# Fitting a helical minibinder to the phosphocarrier protein HPr

How do you grip a surface that is part grease and part charge? This site on HPr, the phosphocarrier protein of the phosphotransferase system from Gammaproteobacteria, sets flexible methionines and small hydrophobic residues beside positively charged side chains. A binder has to cover the oily parts without cutting the charges off from water or a polar partner.

Target sequence: MPAREIEIINKLGLHARAAAKFVGVAGRFPDCQVRIGRNPESLIDGKSIMAVMMLAAGKGTLVHLMTEGQQQDEAMAAIVELINNKFDEGE

Starting binder, 69 residues in three helices: QRLPDLAGIPVEDIKDPEARRRLIRLEEEVDRLFRRFMEEDDEAEYDRIERRMEKLRDEYVEVLEAAVQ

The two are predicted to dock like this:
């Protein structure tokens, strides 16, 4: 069960557009749980657009990711790539 | 830092049935917009959907804050 910390590095952080991209990537893995949160003891459902938007994780925020299920390693890699590529926002 | 505890509150734990029903409808509406957002290629429409989703998130927070006090 992969779990890791990762820093939000895009200028606008996890705003609505970035949140939608996150949920979209997580949705590519329907048999894999994806959880995210600022507190590892209180992770939210990474496939819920409202919950992800409510995290309000700004640039510089360290978030905790967990994937569990089918393709859990591929799901983690895809999400990490999206975050490290600044949610495809250029800045 | 202060944690944003609102994001972790299960809507099923909201005792006021009107507030709970409104929160559920807001979640459903933002989910529908999210699905259209993922299919949209027009940048102006993309921006409009994004702003609408943010307004729904703000309303959700307002209703939730009132309901948990």
């Amino acid at each position: 069960m992969p779990a890791r910390e990762i820093e939000i590095i895009n200028k606008l952080g996890l705003h609505a557009r970035a949140a939608a991209k996150f949920v979209g990537v997580a949705g590519r893995f329907p048999d894999c749980q994806v959880r995210i949160g600022r507190n590892p003891e209180s992770l939210i459902d990474g496939k819920s657009i409202m919950a992800v938007m409510m995290l309000a994780a700004g640039k510089g925020t360290l978030v905790h990711l967990m994937t569990e299920g089918q393709q859990q390693d591929e799901a983690m890699a895809a999400i990490v790539e999206l975050i490290n590529n600044k949610f495809d926002e250029g800045e | 830092q202060r944690l944003p505890d609102l994001a972790g509150i299960p809507v099923e734990d909201i005792k006021d049935p009107e507030a709970r029903r409104r929160l559920i409808r807001l979640e459903e509406e933002v989910d529908r917009l999210f699905r259209r957002f993922m299919e949209e290629d027009d940048e102006a429409e993309y921006d409009r959907i994004e702003r609408r989703m943010e307004k729904l998130r703000d309303e959700y927070v307002e209703v939730l804050e009132a309901a948990v006090q």

Each trial mutates the parent sequence, meaning the best design so far. The structures and binding effects described here may be plausible, but all are computed rather than measured.

## Trial 1: L6M+E27K+E54S+L64F

Binder Glu27 rests against target Met50 and binder Glu54 against target Ala16, while both leucines graze target Met54. What happens when all four change?

Prediction: The mutations are expected to hurt. Binder Met6 settles against target Met54, but Lys27 and Ser54 make only glancing contacts, and Phe64 has no steady partner. Binder Glu50 also loses its hydrogen bond to target His15. Several small losses may outweigh the gains.

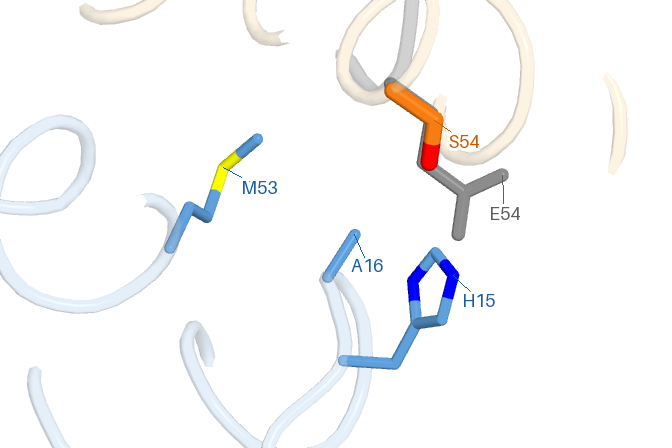
E54S with target His15, Ala16 and Met53, showing the old side chain in gray, the new one in orange and target residues in blue. Dashes in these pictures mark polar contacts in a single prediction; some don't hold up in repeat predictions, and the text doesn't count them.

## Trial 2: P4Y+E27P

Binder Pro4 has no steady target contact, whereas Glu27 lies against target Met50. How does the design respond to losing a proline in helix 1 and gaining one in helix 2?

Prediction: The pair is predicted to diminish binding. Binder Tyr4 finds no partner and Pro27 still meets target Met50, so the contacts explain little. Proline lacks a backbone amide hydrogen and may strain helix 2.

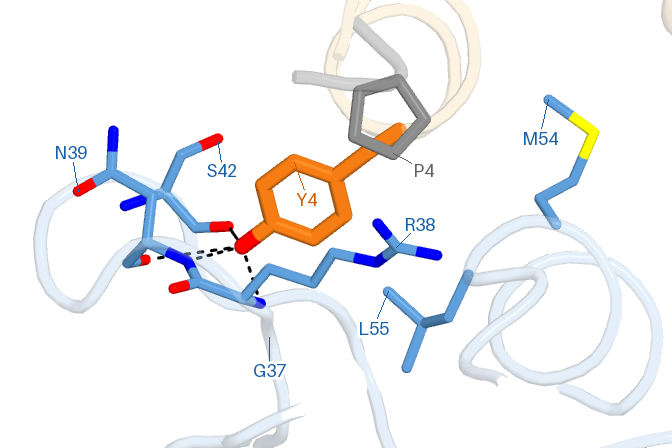
P4Y with nearby target residues, including Arg38, Met54 and Leu55.

## Trial 3: A7H+Y60W

Binder Ala7 sits against target Met54, and binder Tyr60 spans target Met50 and Met54. What does enlarging both do?

Prediction: The variant is predicted to bind far more weakly. Binder Trp60 keeps both methionine contacts, but His7 leaves target Met54 and only brushes target Ser42. Histidine may fit poorly where a methyl group sat, though tryptophan could share the blame.

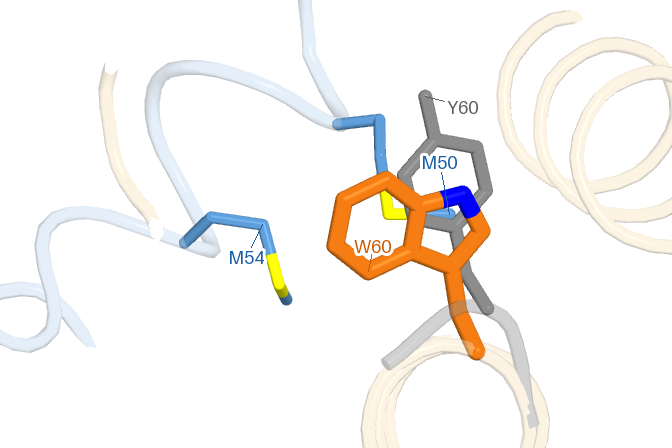
Y60W beside target Met50 and Met54.

## Trial 4: L26W+D31I

In binder helix 2, Leu26 skims target Met50 and Asp31 skims target Ile49. What comes of placing bulky hydrophobic groups here?

Prediction: The predicted effect is negative. Binder Trp26 and Ile31 remain just as peripheral, so the contacts offer no explanation. The pair may add oily surface without burying it.

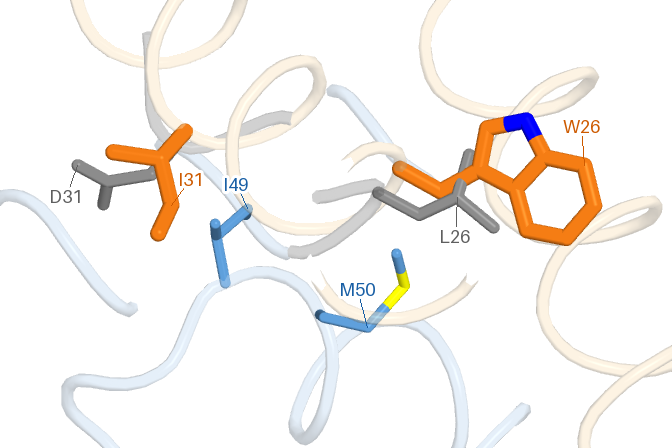
L26W+D31I near target Ile49 and Met50.

## Trial 5: G8P+V30L+D41S+Y60H

Binder Val30 touches target Met50, and Tyr60 covers target Met50 and Met54. In the binder's loops, Gly8 grazes target Ile44 and Asp41 has no steady contact. How does this mixed set fare?

Prediction: Binding is predicted to stay about the same, and the parent sequence is kept. Binder Pro8 reaches target Ser42 and Ile44, Leu30 adds target Ile49 and Met53, and His60 retains both methionines. Broader contact does not automatically improve a design.

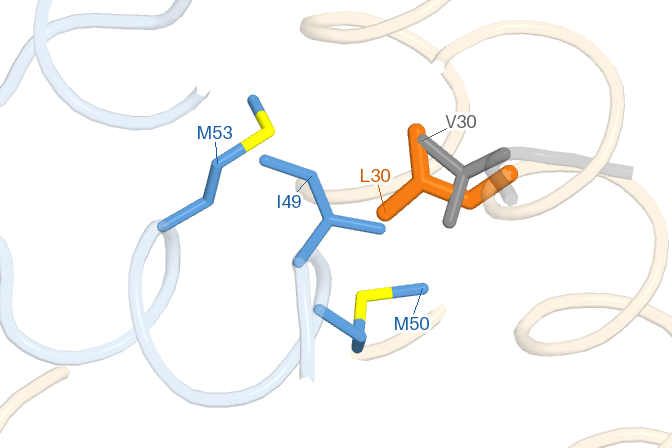
V30L among target Ile49, Met50 and Met53.

## Trial 6: P4A+A19L

Neither Pro4 nor Ala19 of the binder holds a steady contact with HPr. Does replacing them matter?

Prediction: The predicted effect is roughly neutral, so neither mutation is kept. Binder Ala4 now leans on target Arg38, while Leu19 stays out of the interface. One methyl contact may be too modest to register here.

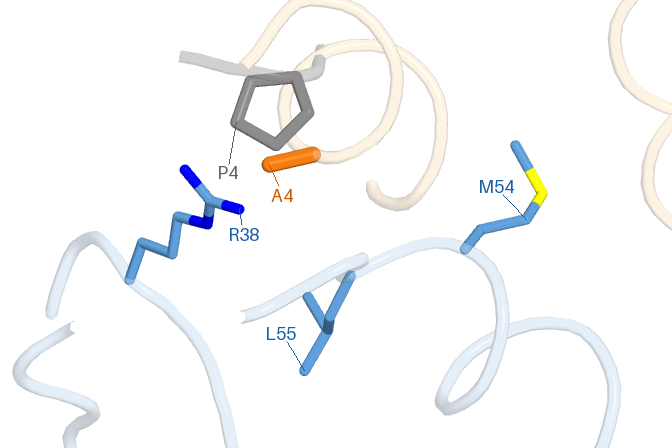
P4A with target Arg38, Met54 and Leu55.

## Trial 7: M38Q+E50Q+L56F+Y60H

Binder Glu50 forms a salt bridge with target Arg17 and a hydrogen bond to target His15. Binder Met38 meets target Ala20, Leu56 grazes target Met50, and Tyr60 covers target Met50 and Met54. What follows from replacing all four?

Prediction: This set is predicted to diminish binding. Binder Gln50 trades both polar links for contact with target Ala16, and Gln38 loosens from target Ala20. Phe56 and His60 touch what their predecessors did. Losing polar links without replacement may contribute, as may the thinner packing.

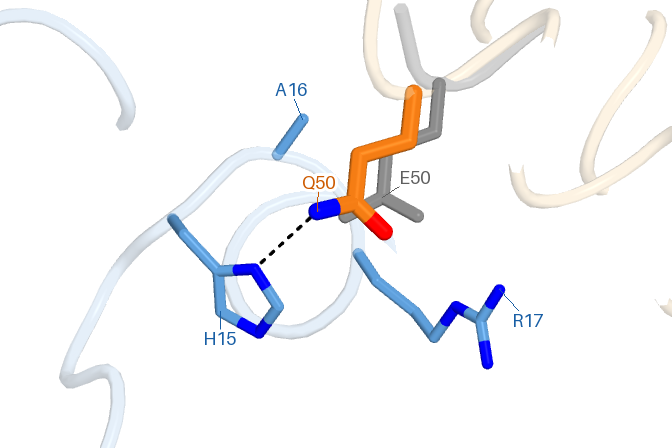
E50Q beside target His15, Ala16 and Arg17.

## Trial 8: A7Y+E54M

Binder Ala7 contacts target Met54, and binder Glu54 contacts target Ala16. What do an aromatic ring and an uncharged chain bring?

Prediction: They are expected to hurt. Yet binder Tyr7 lies against target Arg38, Met54 and Leu55 and hydrogen bonds to the backbone of target Arg38 and Asn39, while the binder's new Met54 keeps target Ala16. The contacts do not explain the result. Accommodating the ring, or removing an acid near a basic patch, may carry a cost.

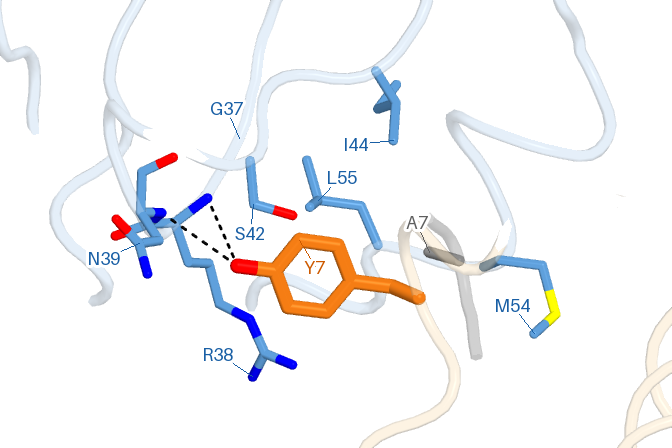
A7Y with target residues including Arg38, Asn39, Met54 and Leu55.

## Trial 9: E27P+E43Y+M53T+E54R

Binder Glu27, Glu43 and Glu54 engage target Met50, Arg17 and Ala16, respectively. The binder's Met53 nestles against target Ile49 and Met53. What if all four are exchanged?

Prediction: The predicted effect is strongly negative. No reliable bound arrangement emerges, so new contacts cannot be described. Plausible causes include a proline within helix 2, a shortened hydrophobic side chain and less negative charge near target Arg17.

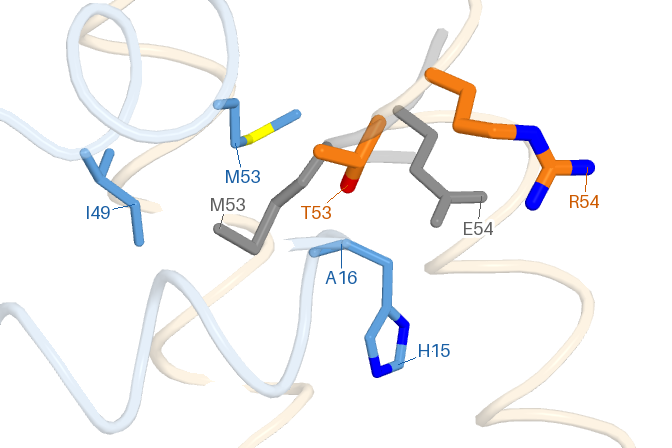
M53T+E54R with target His15, Ala16, Ile49 and Met53.

## Trial 10: E27Q+D47E

Binder Glu27 touches target Met50, and binder Asp47 forms a salt bridge with target Arg17. How do two conservative substitutions play out?

Prediction: Predicted binding is essentially unchanged, and the parent sequence stands. Binder Gln27 preserves the methionine contact, suggesting that it needs no charge. Glu47 loses the salt bridge, perhaps cheaply because binder Glu43 and Glu50 still pair with that arginine.

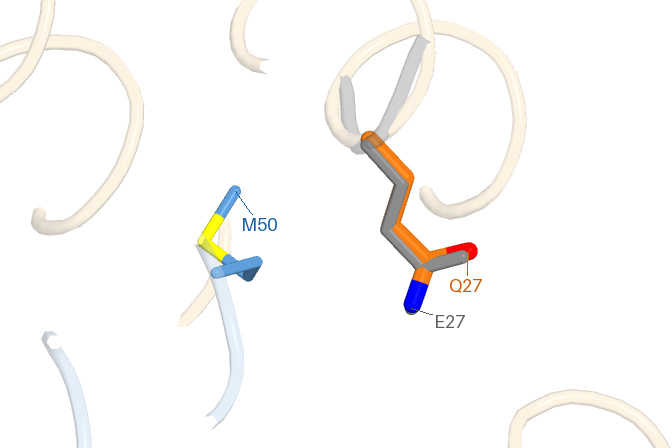
E27Q next to target Met50.

## Trial 11: L26T+E27R+D31G+D47F

Binder Leu26 and Asp31 skim target Met50 and Ile49, respectively. Binder Glu27 rests on target Met50, and Asp47 pairs with target Arg17. What happens when the leucine and all three acids go?

Prediction: The variant is predicted to bind about as well as before and is not adopted. All four new side chains make only light contact, while binder Val30 gains target Ile49. These positions appear fairly tolerant, although opposing effects could cancel.

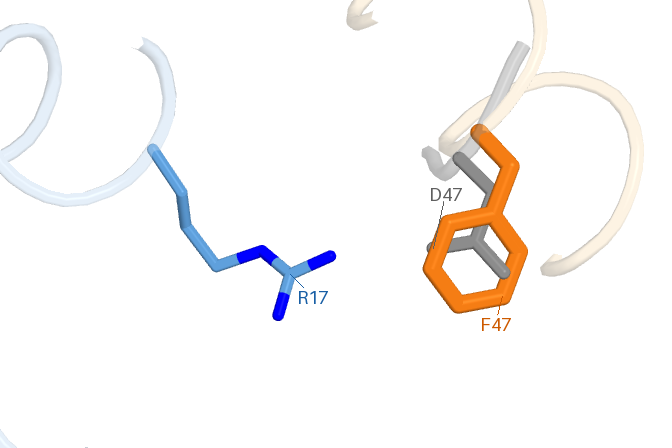
D47F near target Arg17.

## Trial 12: L3N+L6Y+E50P+E54D

Binder Leu3 has no steady partner, and Leu6 grazes target Met54. Binder Glu50 bonds with target His15 and Arg17, while Glu54 touches target Ala16. What results from changing both regions?

Prediction: The expected effect is about neutral, leaving the parent sequence in place. Binder Asn3 and Tyr6 add no contacts, and Pro50 touches target Arg17 but loses both polar links. New hydrogen bonds may compensate: binder Asp54 reaches the backbone of target Ala16, and binder Tyr46 bonds with target Arg17 and Lys21.

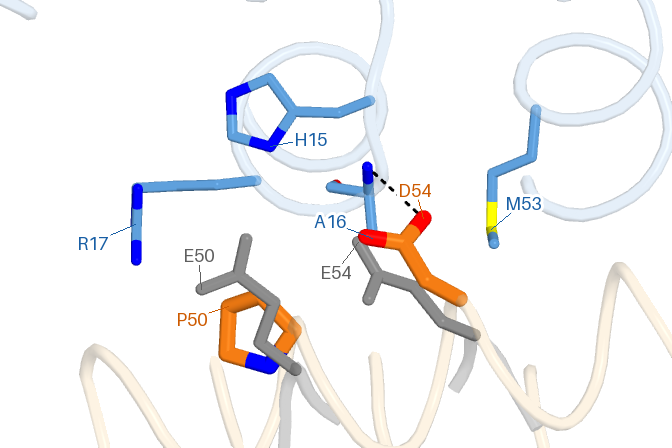
E50P+E54D with target His15, Ala16, Arg17 and Met53.

## Trial 13: Q1K+F34L+D47Q+Y60R

Binder Phe34 spreads across target Ala20, Val23, Gly24 and Ile49. Binder Asp47 pairs with target Arg17, Tyr60 covers target Met50 and Met54, and Gln1 has no steady contact. How does a set that replaces both rings fare?

Prediction: It is predicted to diminish binding sharply. Binder Leu34 no longer reaches target Val23 or Gly24, and Gln47 gives up the salt bridge. Binder Arg60 keeps both methionines, but Val61 loses target Met54. Reduced hydrophobic coverage and a charge beside the methionines are likely contributors.

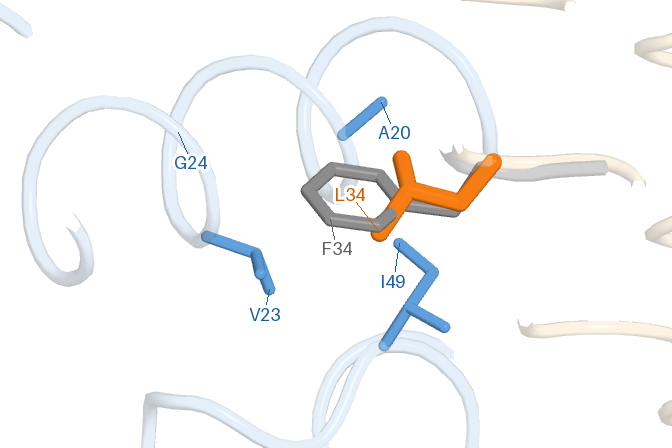
F34L facing target Ala20, Val23, Gly24 and Ile49.

## Trial 14: P4A+F37L+D47A+V61A

Binder Phe37 lies on target Arg17 and Ala20, Asp47 pairs with target Arg17, and Val61 meets target Met54. Binder Pro4 has no steady partner. What does shrinking all four do?

Prediction: The set is predicted to boost binding and becomes the parent sequence. Binder Leu37 only brushes target Ala20 and Ala47 loses contact, but Ala61 keeps target Met54. Binder helix 1 engages more fully: Ala4 meets target Arg38, Leu3 reaches target Met54 and Ala56, and Leu6 settles on target Met54. Smaller side chains may let that helix sit closer. P4A was neutral alongside A19L, so the credit stays with the combination.

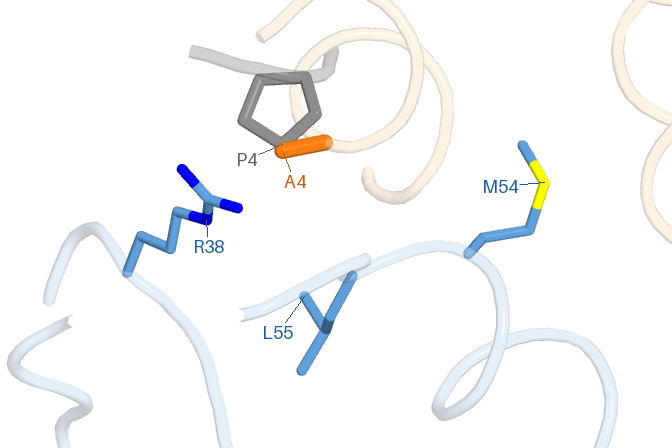
P4A near target Arg38, Met54 and Leu55.

## Trial 15: G8P+Y60H

In the new parent sequence, Gly8 grazes target Ser42 and Ile44, and Tyr60 spans target Met50 and Met54. What do a stiffer loop and a smaller ring do together?

Prediction: Binding is expected to change little, and the pair is set aside. Binder Pro8 makes fuller contact with both target loop residues, while His60 loses target Met54. A gain and a loss may offset each other.

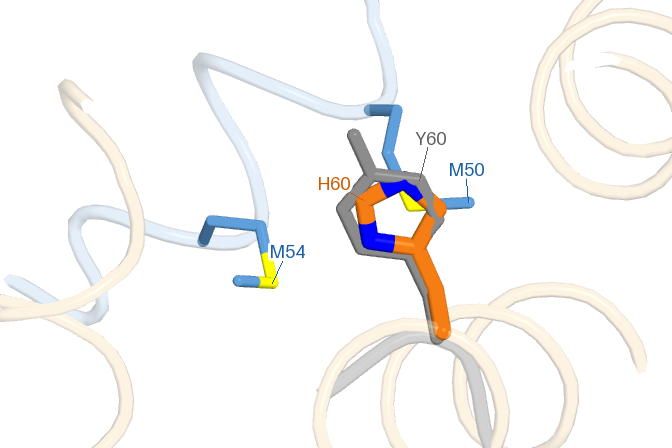
Y60H beside target Met50 and Met54.

## Trial 16: G8P+Y46S

Binder Gly8 lightly touches target Ser42 and Ile44, and binder Tyr46 lies against target Arg17. What if the loop proline comes with a serine at position 46?

Prediction: This variant is predicted to bind more tightly, and both mutations enter the parent sequence. Binder Pro8 rests on target Ser42, while Ser46 only skims target Arg17. Proline may steady the loop and serine may give the arginine room, but neither is tested alone.

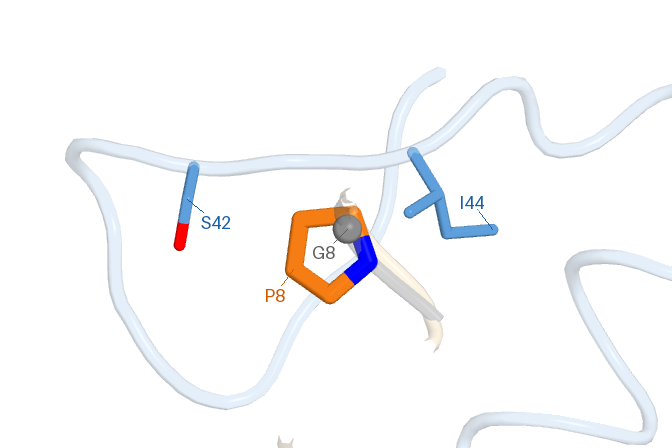
G8P with target Ser42 and Ile44.

## Trial 17: E43Q+A47V+R57I+Y60D

Binder Glu43 forms a salt bridge with target Arg17, which binder Ala47 grazes. Binder Arg57 stretches over target Met50, Met53 and Met54, and Tyr60 covers target Met50 and Met54. What does redistributing charge along helix 3 do?

Prediction: It is expected to hurt badly. Binder Gln43 and Val47 have no steady contacts, although Ile57 keeps all three methionines. Target Met54 loses binder Asp60, Leu6 and Ala61. The missing salt bridge and a carboxylate beside an oily patch probably both contribute.

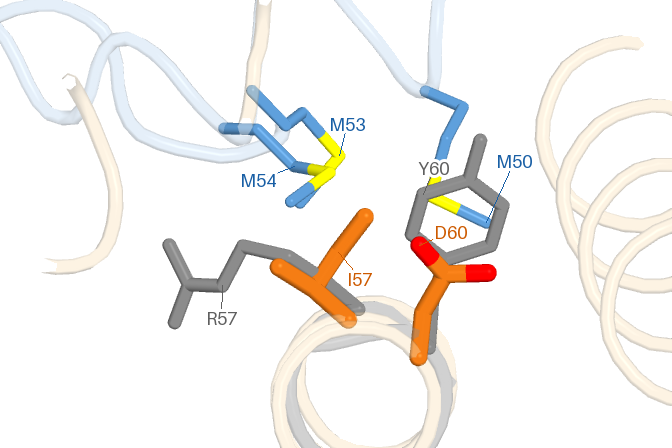
R57I+Y60D with target Met50, Met53 and Met54.

## The final design: P4A+G8P+F37L+Y46S+D47A+V61A

The best design comes from trial 16 and includes the mutations of trial 14. It is predicted to bind far more tightly than the starting binder, with a confidently modelled interface.

Final sequence: QRLADLAPIPVEDIKDPEARRRLIRLEEEVDRLFRRLMEEDDEAESARIERRMEKLRDEYAEVLEAAVQ

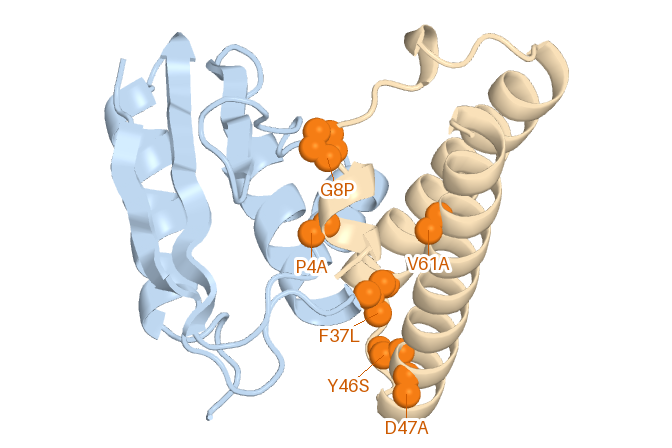
The whole final complex, with the target in pale blue, the binder in pale orange and side chains that differ from the start as orange spheres.

## What HPr wants from a binder

The predictions favor broad nonpolar coverage of target Ile49, Met50, Met53 and Met54. Binder Val30, Met53, Tyr60 and Ala61 supply it, along with Glu27 and Arg57, presumably through their carbon chains. Binder Phe34 and Met38 extend the coverage to target Ala20. An aromatic ring appears to suit binder position 34, and an uncharged ring of moderate size position 60.

Around target Arg17, the predictions favor acidic partners, here binder Glu43 and Glu50. The acid at binder position 47 seems dispensable, and smaller residues at 37 and 46 appear in the improved designs. At the binder's other end, they favor Leu3 and Leu6 against target Met54, compact alanines at 4 and 7, and Pro8 beside target Ser42.

The choices to avoid in the binder are bulky rings at 7, proline at 27, a smaller side chain at 34, loss of the acid at 43 and a charge at 60. Each appears only alongside other mutations, so these cautions are inferences from combinations predicted to bind more weakly.